Mutating an antibody Fv against a DUF3662 domain

The target is a DUF3662 domain-containing protein from Acanthopleuribacteraceae.

Target sequence, whose residues carry no prefix: MFARFSKKPITIKELSEQVVRQVKRNAQTLMHRQVYYRYIEVFLSEADFEYWLPFRDQLIEQLKQELSRQIMNKDEPYQPVLDIFRAENNKTHISGGF

Starting Fv, numbered sequentially along the heavy (H:) and light (L:) chains: VH: EVQLQQSGPVLVKPGASVKISCKASGYYFTYEKMHWVRQSNGKSLEWIGRIKPRRGRVSYKHNFKDKASLTVDKSSSTAYMELHSLTSEDSAVYYCARDDFKYWGQGTTLTVSS VL: QAVVTQESALTTSPGETVTLTCRSSTGAITEDDGANWVQEKPDHLFTGLIAGITTRVPGVPARFSGSLIGDKAALTITGAQTEDEAIYFCALYDDNEWVFGGGTKLTVL

In silico complex, binder last:
Amino acid sequence: MFARFSKKPITIKELSEQVVRQVKRNAQTLMHRQVYYRYIEVFLSEADFEYWLPFRDQLIEQLKQELSRQIMNKDEPYQPVLDIFRAENNKTHISGGF
Amino acid sequence: EVQLQQSGPVLVKPGASVKISCKASGYYFTYEKMHWVRQSNGKSLEWIGRIKPRRGRVSYKHNFKDKASLTVDKSSSTAYMELHSLTSEDSAVYYCARDDFKYWGQGTTLTVSS
Amino acid sequence: QAVVTQESALTTSPGETVTLTCRSSTGAITEDDGANWVQEKPDHLFTGLIAGITTRVPGVPARFSGSLIGDKAALTITGAQTEDEAIYFCALYDDNEWVFGGGTKLTVL
């Protein structure tokens, strides 16, 4: 089977949902507070990466806006550092660090 | 245009360490991973590891984790590979390569000779 | 650790279609694998051609395409040119490490 036909690129909505889900799933409770990733790495399939490359800054801005909207922060908006990389296994996934 | 400019050829004795540089231009240095690869006797390619420049996070091929140390200097957009405890078997041409091997440096020839 | 196998040499003629293959010792290469193709021209000139099995690197001529054929990754050159004479490496991502094949020397006569 020739699986050479491109699928439609991941949408901002789909990617935002994955990013927010991953951030919330990995939140830590520390001293009665939720602590969220300060560093987020978005790994895109090769095709999705090439599609979004010309819009990288806009994509990051949109993802940060959605995170700020959905992640509660007592004193300030949630503003993690966000990177976008090619996924070595050619599968979109999200990772992060505190 | 993306360019990866590597430091010049090196001749060292066994047991020495060497640091090879790879200066990047033409893109945002922190946006892309940097890989290191070597080619022995003009034949096989071996992946050594890669570094993510923003925080300096590294991943090494298992047999190189005690041989190589990858670092970056973000202010100069330069990646470095330090090679330790060199033997004649480490004689090769060493390359930096950006983002899953799309763009490559010109290579740095390392000769380890007693 | 995976062993990545490629044809050692292939010969084609200008205008012909040629396909190079890349096999992993650990199993079938699937669309969920990292498989990349790299071209080495004389004087150690390396350039990437294909990433993610099928995705052409920007600027690479359209005659280069990547695919899966059975259990293997494949690089097809449709309408080979004399300047395509080179060594072609595939690289597979396996167990958090990249592994290169031995390379295929393509001669265009």

All structures and effects here are computed predictions, and none has been confirmed by experiment.

In the first step, where H:K33R/L:I53K/L:Y93R is made, the binder's predicted affinity drops sharply. In the starting design, H:K33 of CDR-H1 rests on the target's F85, hydrogen bonds to the R86 backbone and forms a salt bridge with E88. L:Y93 of CDR-L3 also lies against E88, while L:I53 has no steady partner. Arginines might seem to suit a glutamate, but the variant cannot be placed reliably, so its contacts are unknown. The start remains the working design.

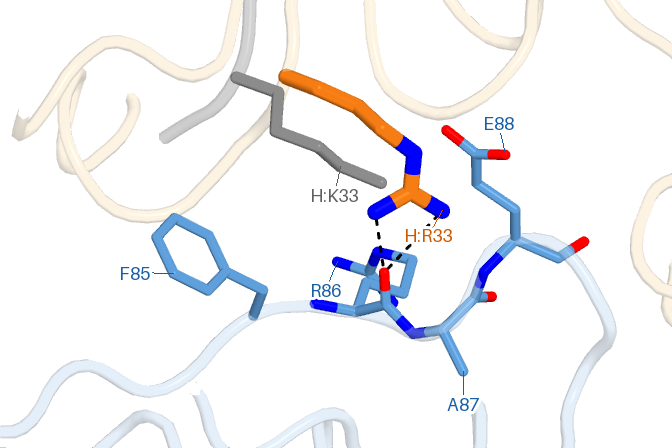
H:K33R near F85, R86 and E88, with the old side chain gray, the new one orange and the target's residues blue. Only one of the repeated predictions is pictured each time, with dashes for its possible hydrogen bonds; a bond that most other predictions lack is treated as absent in the text.

For L:T55R/L:Y93F, predicted binding to the target is lower. The arginine in CDR-L2 keeps the threonine's contact with the helical E46 and extends to A47, and H:K102 gains a salt bridge with E50. L:F93 still meets E88, though without a hydroxyl. These contacts do not explain the decline, and neither mutation is kept.

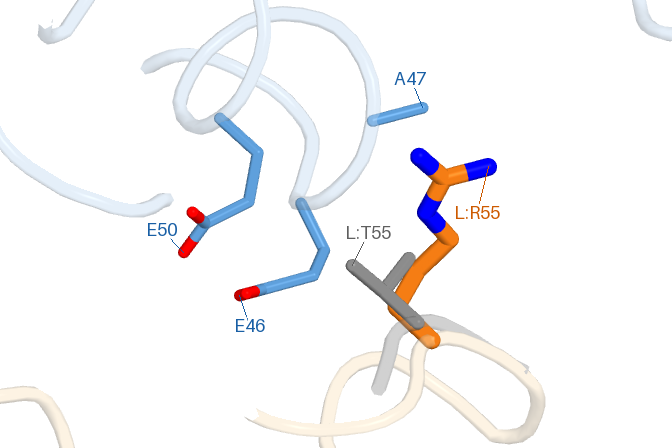
L:T55R beside E46, A47 and E50.

If the binder takes on H:Y31T/L:Y93Q, its engagement with the target will likely be severely impaired. H:Y31 lies along R56 and hydrogen bonds to D57, both in a helix, and L:Y93 covers E88. With both rings replaced by smaller polar groups, no dependable pose emerges. Lost aromatic surface is a plausible cause, and the starting design stays.

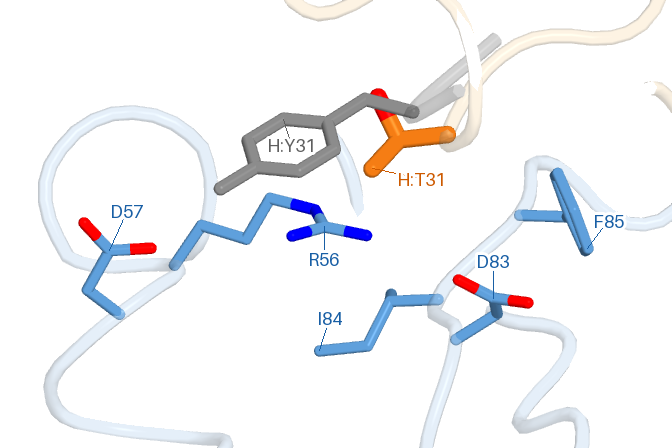
H:Y31T, laid onto the earlier design's pose, near R56, D57 and F85.

Relative to the working design, H:K52R/H:R57I is predicted to make a better binder. Both positions are in CDR-H2, by the target's strands. H:K52 pairs with E41 and touches F85; arginine preserves both interactions and also reaches F43, perhaps because its flat guanidinium suits a carboxylate set beside aromatic rings. H:R57 has no stable contact, and isoleucine only grazes E41. Elsewhere, H:Y31 gains a hydrogen bond to R56 and L:W98 one to E88. The credit cannot be divided, and both mutations enter the working design.

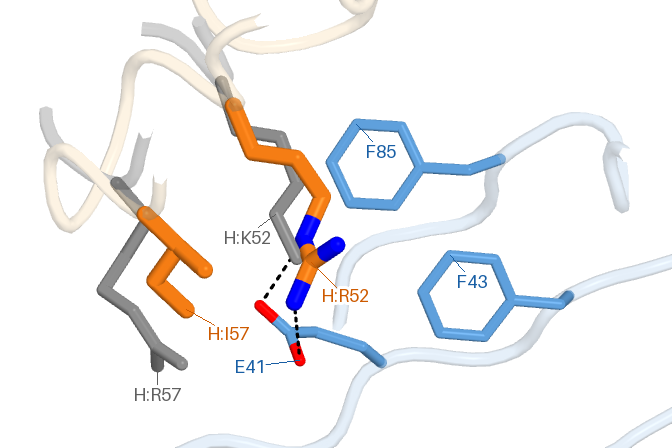
H:K52R/H:R57I with E41, F43 and F85.

In the H:D100Q/L:G34N variant, modelled recognition of the target is improved over the working design. H:D100 in CDR-H3 sits close to two like charges, E46 and E88. Neutral glutamine hydrogen bonds to E46 and stays against R86. In CDR-L1, L:G34 only skims the E88 to N90 loop, whereas asparagine hydrogen bonds to E46 and the E88 backbone. H:R50 also comes against E88, while L:A51 and L:T55 leave E46. Either amide could account for the gain, and both are carried forward.

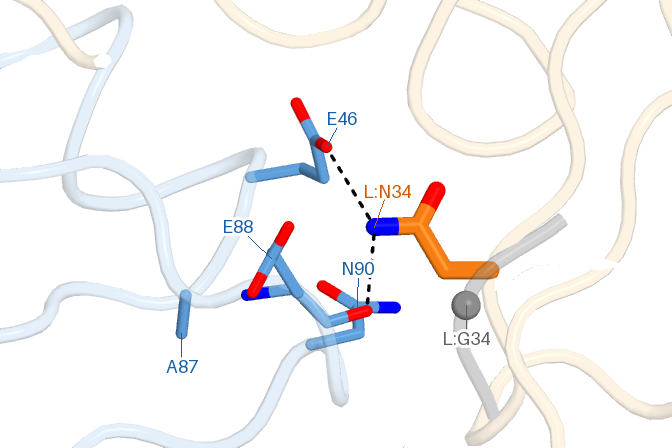
L:G34N among E46, A87, E88 and N90.

Where H:Y31W/H:R54P/L:N34G is made, predicted affinity is roughly preserved. Tryptophan gives up the tyrosine's hydrogen bond to R56 but spreads across both L53 and R56. In CDR-H2, proline trades the arginine's salt bridge with D83 and its reach to Y39 and V81 for compact contact with D83 and F85. H:E32 now meets F49 and pairs with R86, while glycine forfeits the hydrogen bonds of L:N34. Gains and losses appear to cancel, and the working design is unchanged.

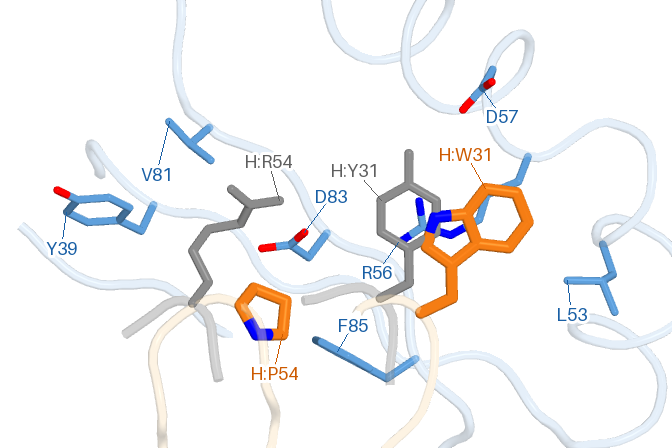
H:Y31W/H:R54P with L53, R56, D83 and F85.

For H:Y31F/H:H35V/L:N34S, computed binding is weaker. Phenylalanine stays against R56 without the hydrogen bond, and valine loses the faint contact of H:H35 with E88. Serine still bonds to the E88 backbone and touches N89, but no longer bonds to E46. H:R50 also leaves E88, and L:W98 loses its hydrogen bond there. This thinner polar network may be the cost, and the set is dropped.

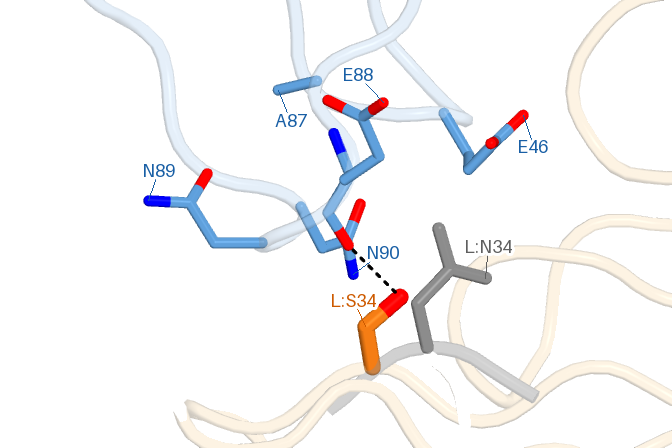
L:N34S near E46, E88 and N89.

If the binder takes on H:K102D/L:Y93F, its engagement will likely be impaired. H:K102 in CDR-H3 sits near the like-charged R86, so reversing its charge looks attractive, but the aspartate finds no lasting partner. H:D99 loses its salt bridge with R86, and H:Q100 its bond to E46. The lysine may be useful because the acidic E46 and E50 are also nearby. L:F93 keeps the contacts with E88 and N89, yet appears in a second weaker variant, so the hydroxyl could matter too. Neither mutation is retained.

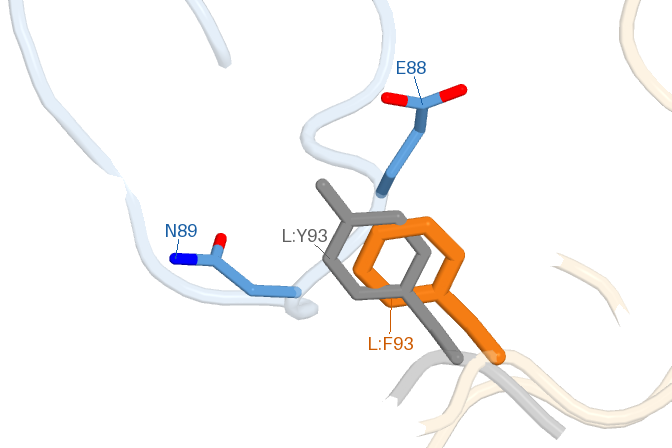
L:Y93F against E88 and N89.

Relative to the working design, H:T30S/H:E32Y/L:D33Y gives a poorer predicted binder. Position H:30 stays at the fringe of F85. H:E32 only brushes F85, while tyrosine settles against F49. L:Y33, however, loses the backbone hydrogen bond that L:D33 makes to N90, and H:K33 loses both its F85 contact and its E88 salt bridge. The new aromatic contact seems not to repay these losses, and the variant is set aside.

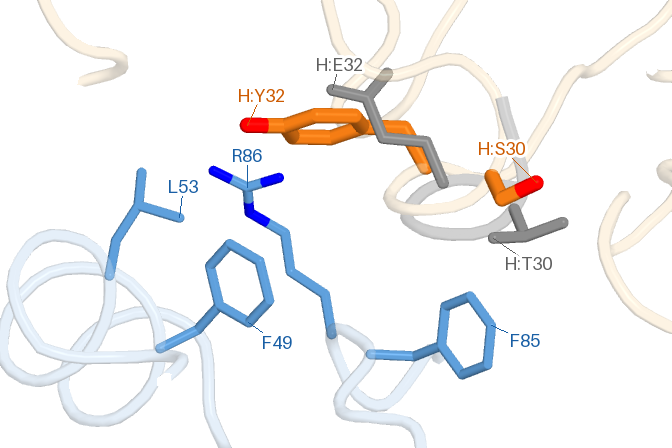
H:E32Y/H:T30S near F49, F85 and R86.

In the H:Y31W/H:R54P variant, predicted recognition is about equal to that of the working design. Tryptophan again spans L53 and R56, proline lies against D83 and F85, and H:E32 engages F49 and R86. In exchange, the salt bridges from H:R54 to D83 and from H:R55 to E41 disappear. The outcome resembles that of the same pair with L:N34G, so L:N34 seems to add little in this background. The working design stays.

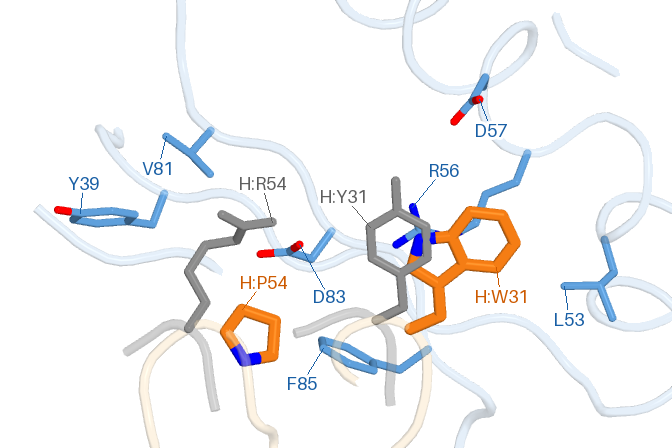
H:Y31W/H:R54P with Y39, L53, R56, D83 and F85.

Where H:Y31W/H:R54K/H:K102R is made, predicted affinity falls steeply. Tryptophan makes its familiar contacts, and H:K54 keeps the D83 salt bridge but loses Y39 and V81. H:R102 pairs with E46 and E50 while pressing against the positive R86. The backbone hydrogen bond from L:E31 to N90 is also lost. Since tryptophan is tolerated in other variants, suspicion falls on the lysine or on crowding by the arginine. Extra salt bridges do not guarantee a gain, and nothing is kept.

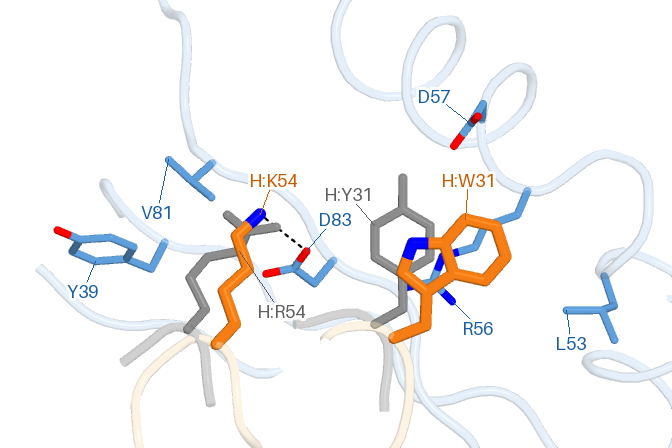
H:Y31W/H:R54K near L53, R56, V81 and D83.

For H:Y31W/H:R54P/H:Q100D, predicted binding is higher. Tryptophan and proline make their earlier contacts, and H:E32 again meets F49 and pairs with R86. The restored aspartate gives up the glutamine's bond to E46 and contact with R86, and sits near the like charge of E46. Yet the other two mutations alone are neutral, so the aspartate makes the difference in this background. Its contacts do not show why. A residue's value can depend on its neighbours, so even an accepted mutation is worth revisiting. All three join the working design.

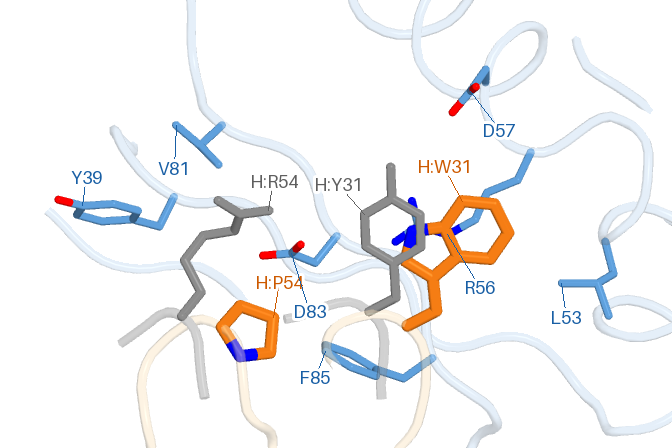
H:Y31W/H:R54P beside L53, R56, D83 and F85.

If the binder takes on H:K33M/H:R52S, its engagement will likely be greatly reduced. Methionine contacts F43 and F85 but gives up the lysine's hydrogen bond to the R86 backbone and its contact with E88. Serine loses the arginine's E41 salt bridge and F43 contact, and hardly reaches F85. Although H:R55 takes over pairing with E41, hydrophobic contact appears a poor substitute for these two long basic side chains. Both are left in place.

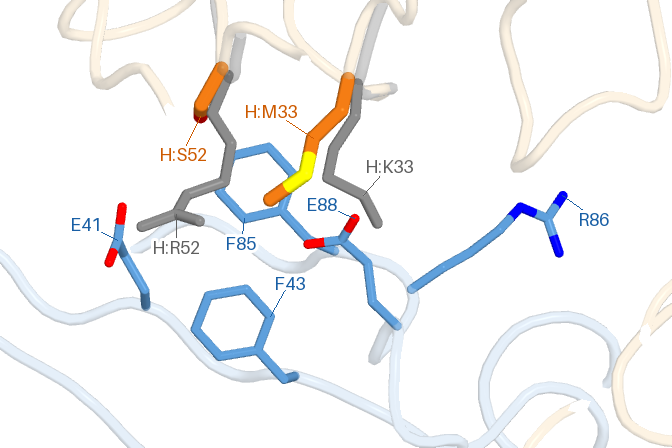
H:K33M/H:R52S with E41, F43, F85, R86 and E88.

Relative to the working design, H:E32D/L:G52S/L:P58M is expected to make a poorer binder. Aspartate keeps the R86 salt bridge and adds a bond to its backbone, but loses F49, presumably being too short. In CDR-L2, serine touches E46 and hydrogen bonds to N90, which glycine does through its backbone. Methionine abandons the proline's contact with E50. The lost helix contacts may outweigh the additions, and the set is discarded.

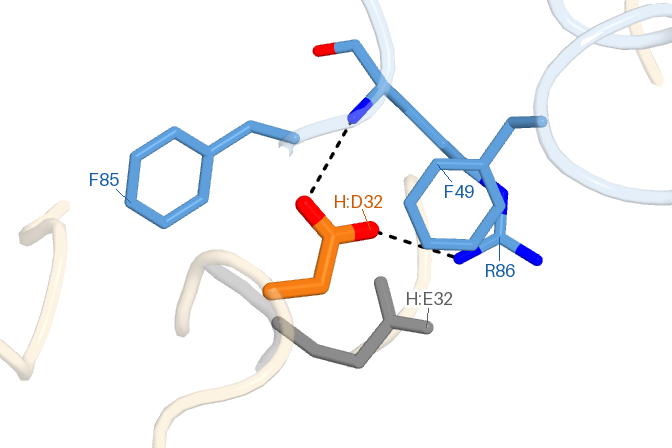
H:E32D near F49, F85 and R86.

In the H:R50E/L:G52S variant, predicted recognition is far poorer than in the working design. H:R50 in CDR-H2 forms a salt bridge with E88, and glutamate replaces that attraction with like charges side by side. H:K33 picks up a bridge to E88, evidently without making up the loss. Repulsion is the likeliest cause, although L:S52, again meeting E46 and N90, has now appeared in two weaker variants. Neither mutation is adopted.

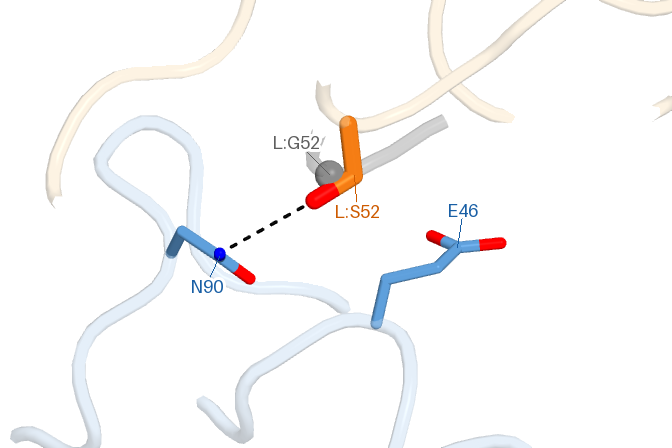
L:G52S beside E46 and N90.

Where H:R55A/L:D32E is made, modelled affinity plunges. Alanine in CDR-H2 still touches Y39, and in CDR-L1 glutamate turns the aspartate's simple contact with K91 into a salt bridge. The contacts do not account for so large a drop. One possibility is that the charge of H:R55 matters near E41, with which it pairs in some other models. The working design stands.

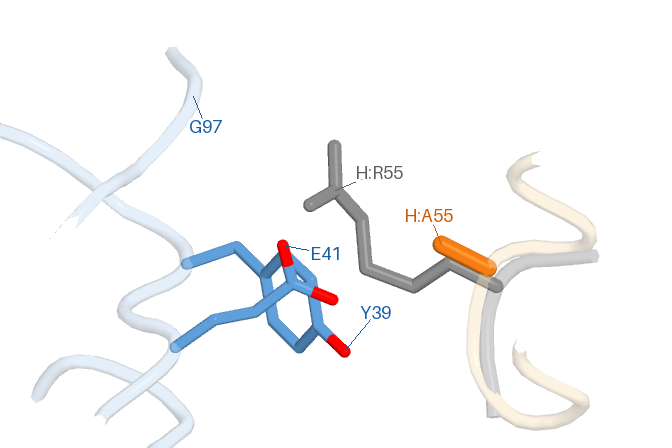
H:R55A near Y39, E41 and G97.

For H:K33Q/H:D99E/L:T54M, predicted binding is lower. Glutamine keeps the hydrogen bond to the R86 backbone but loses the lysine's charge and its contact with E88. H:E99 lies against R86 as the aspartate does, and L:M54 only grazes R4, where threonine has no steady partner. Losing the lysine is a plausible cause, though it is never replaced alone. These mutations are not kept.

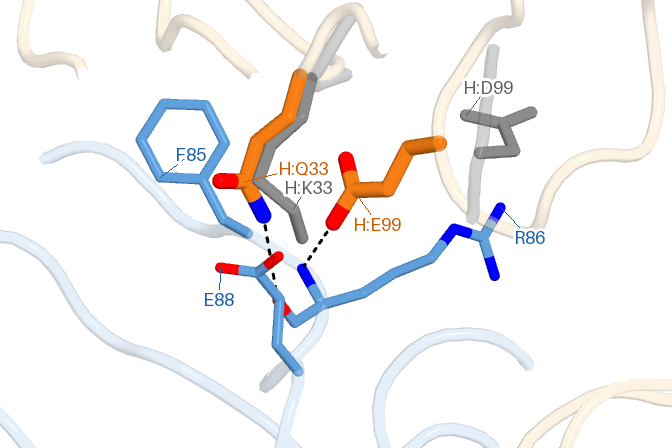
H:K33Q/H:D99E with F85, R86 and E88.

The best design overall carries H:Y31W/H:K52R/H:R54P/H:R57I/L:G34N, with H:D100 back as it began. It is predicted to bind far better than the start, and its interface is modelled with confidence.

Final Fv: VH: EVQLQQSGPVLVKPGASVKISCKASGYYFTWEKMHWVRQSNGKSLEWIGRIRPPRGIVSYKHNFKDKASLTVDKSSSTAYMELHSLTSEDSAVYYCARDDFKYWGQGTTLTVSS VL: QAVVTQESALTTSPGETVTLTCRSSTGAITEDDNANWVQEKPDHLFTGLIAGITTRVPGVPARFSGSLIGDKAALTITGAQTEDEAIYFCALYDDNEWVFGGGTKLTVL

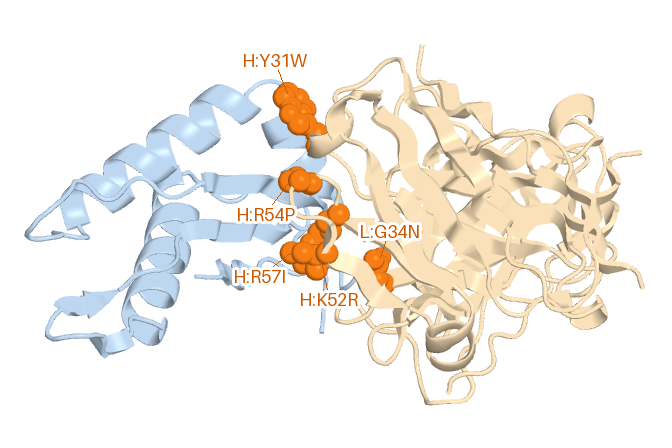
The whole final complex, with the target pale blue, the binder pale orange and side chains that differ from the start as orange spheres.

The predictions favor a binder that surrounds the target's R86 to N90 stretch. E88 draws the basic H:R50 and H:K33, the aromatic L:Y93 and L:W98, and the amide of L:N34. R86 takes acidic partners, with H:E32 also long enough to reach F49, and N90 bonds to the backbone of L:G52. On the strands, the favored arrangement has arginine at H:52 across E41, F43 and F85, arginine at H:55 by Y39, and proline at H:54 against D83 and F85. On the helical surface, it has a large aromatic at H:31 over L53 and R56, and lysine at H:102 pairing with E46 and E50.

The predictions disfavor replacing the basic residues at H:33, H:50, H:52, H:55 or H:102, even where the charge is kept at H:33 or H:102, as well as changing L:Y93 or L:G52. These warnings come from combined mutations, so each is an inference. Above all, they favor judging a side chain in context, since several variants add a salt bridge and still fare worse, while the best design tolerates like charges near E46 and R86.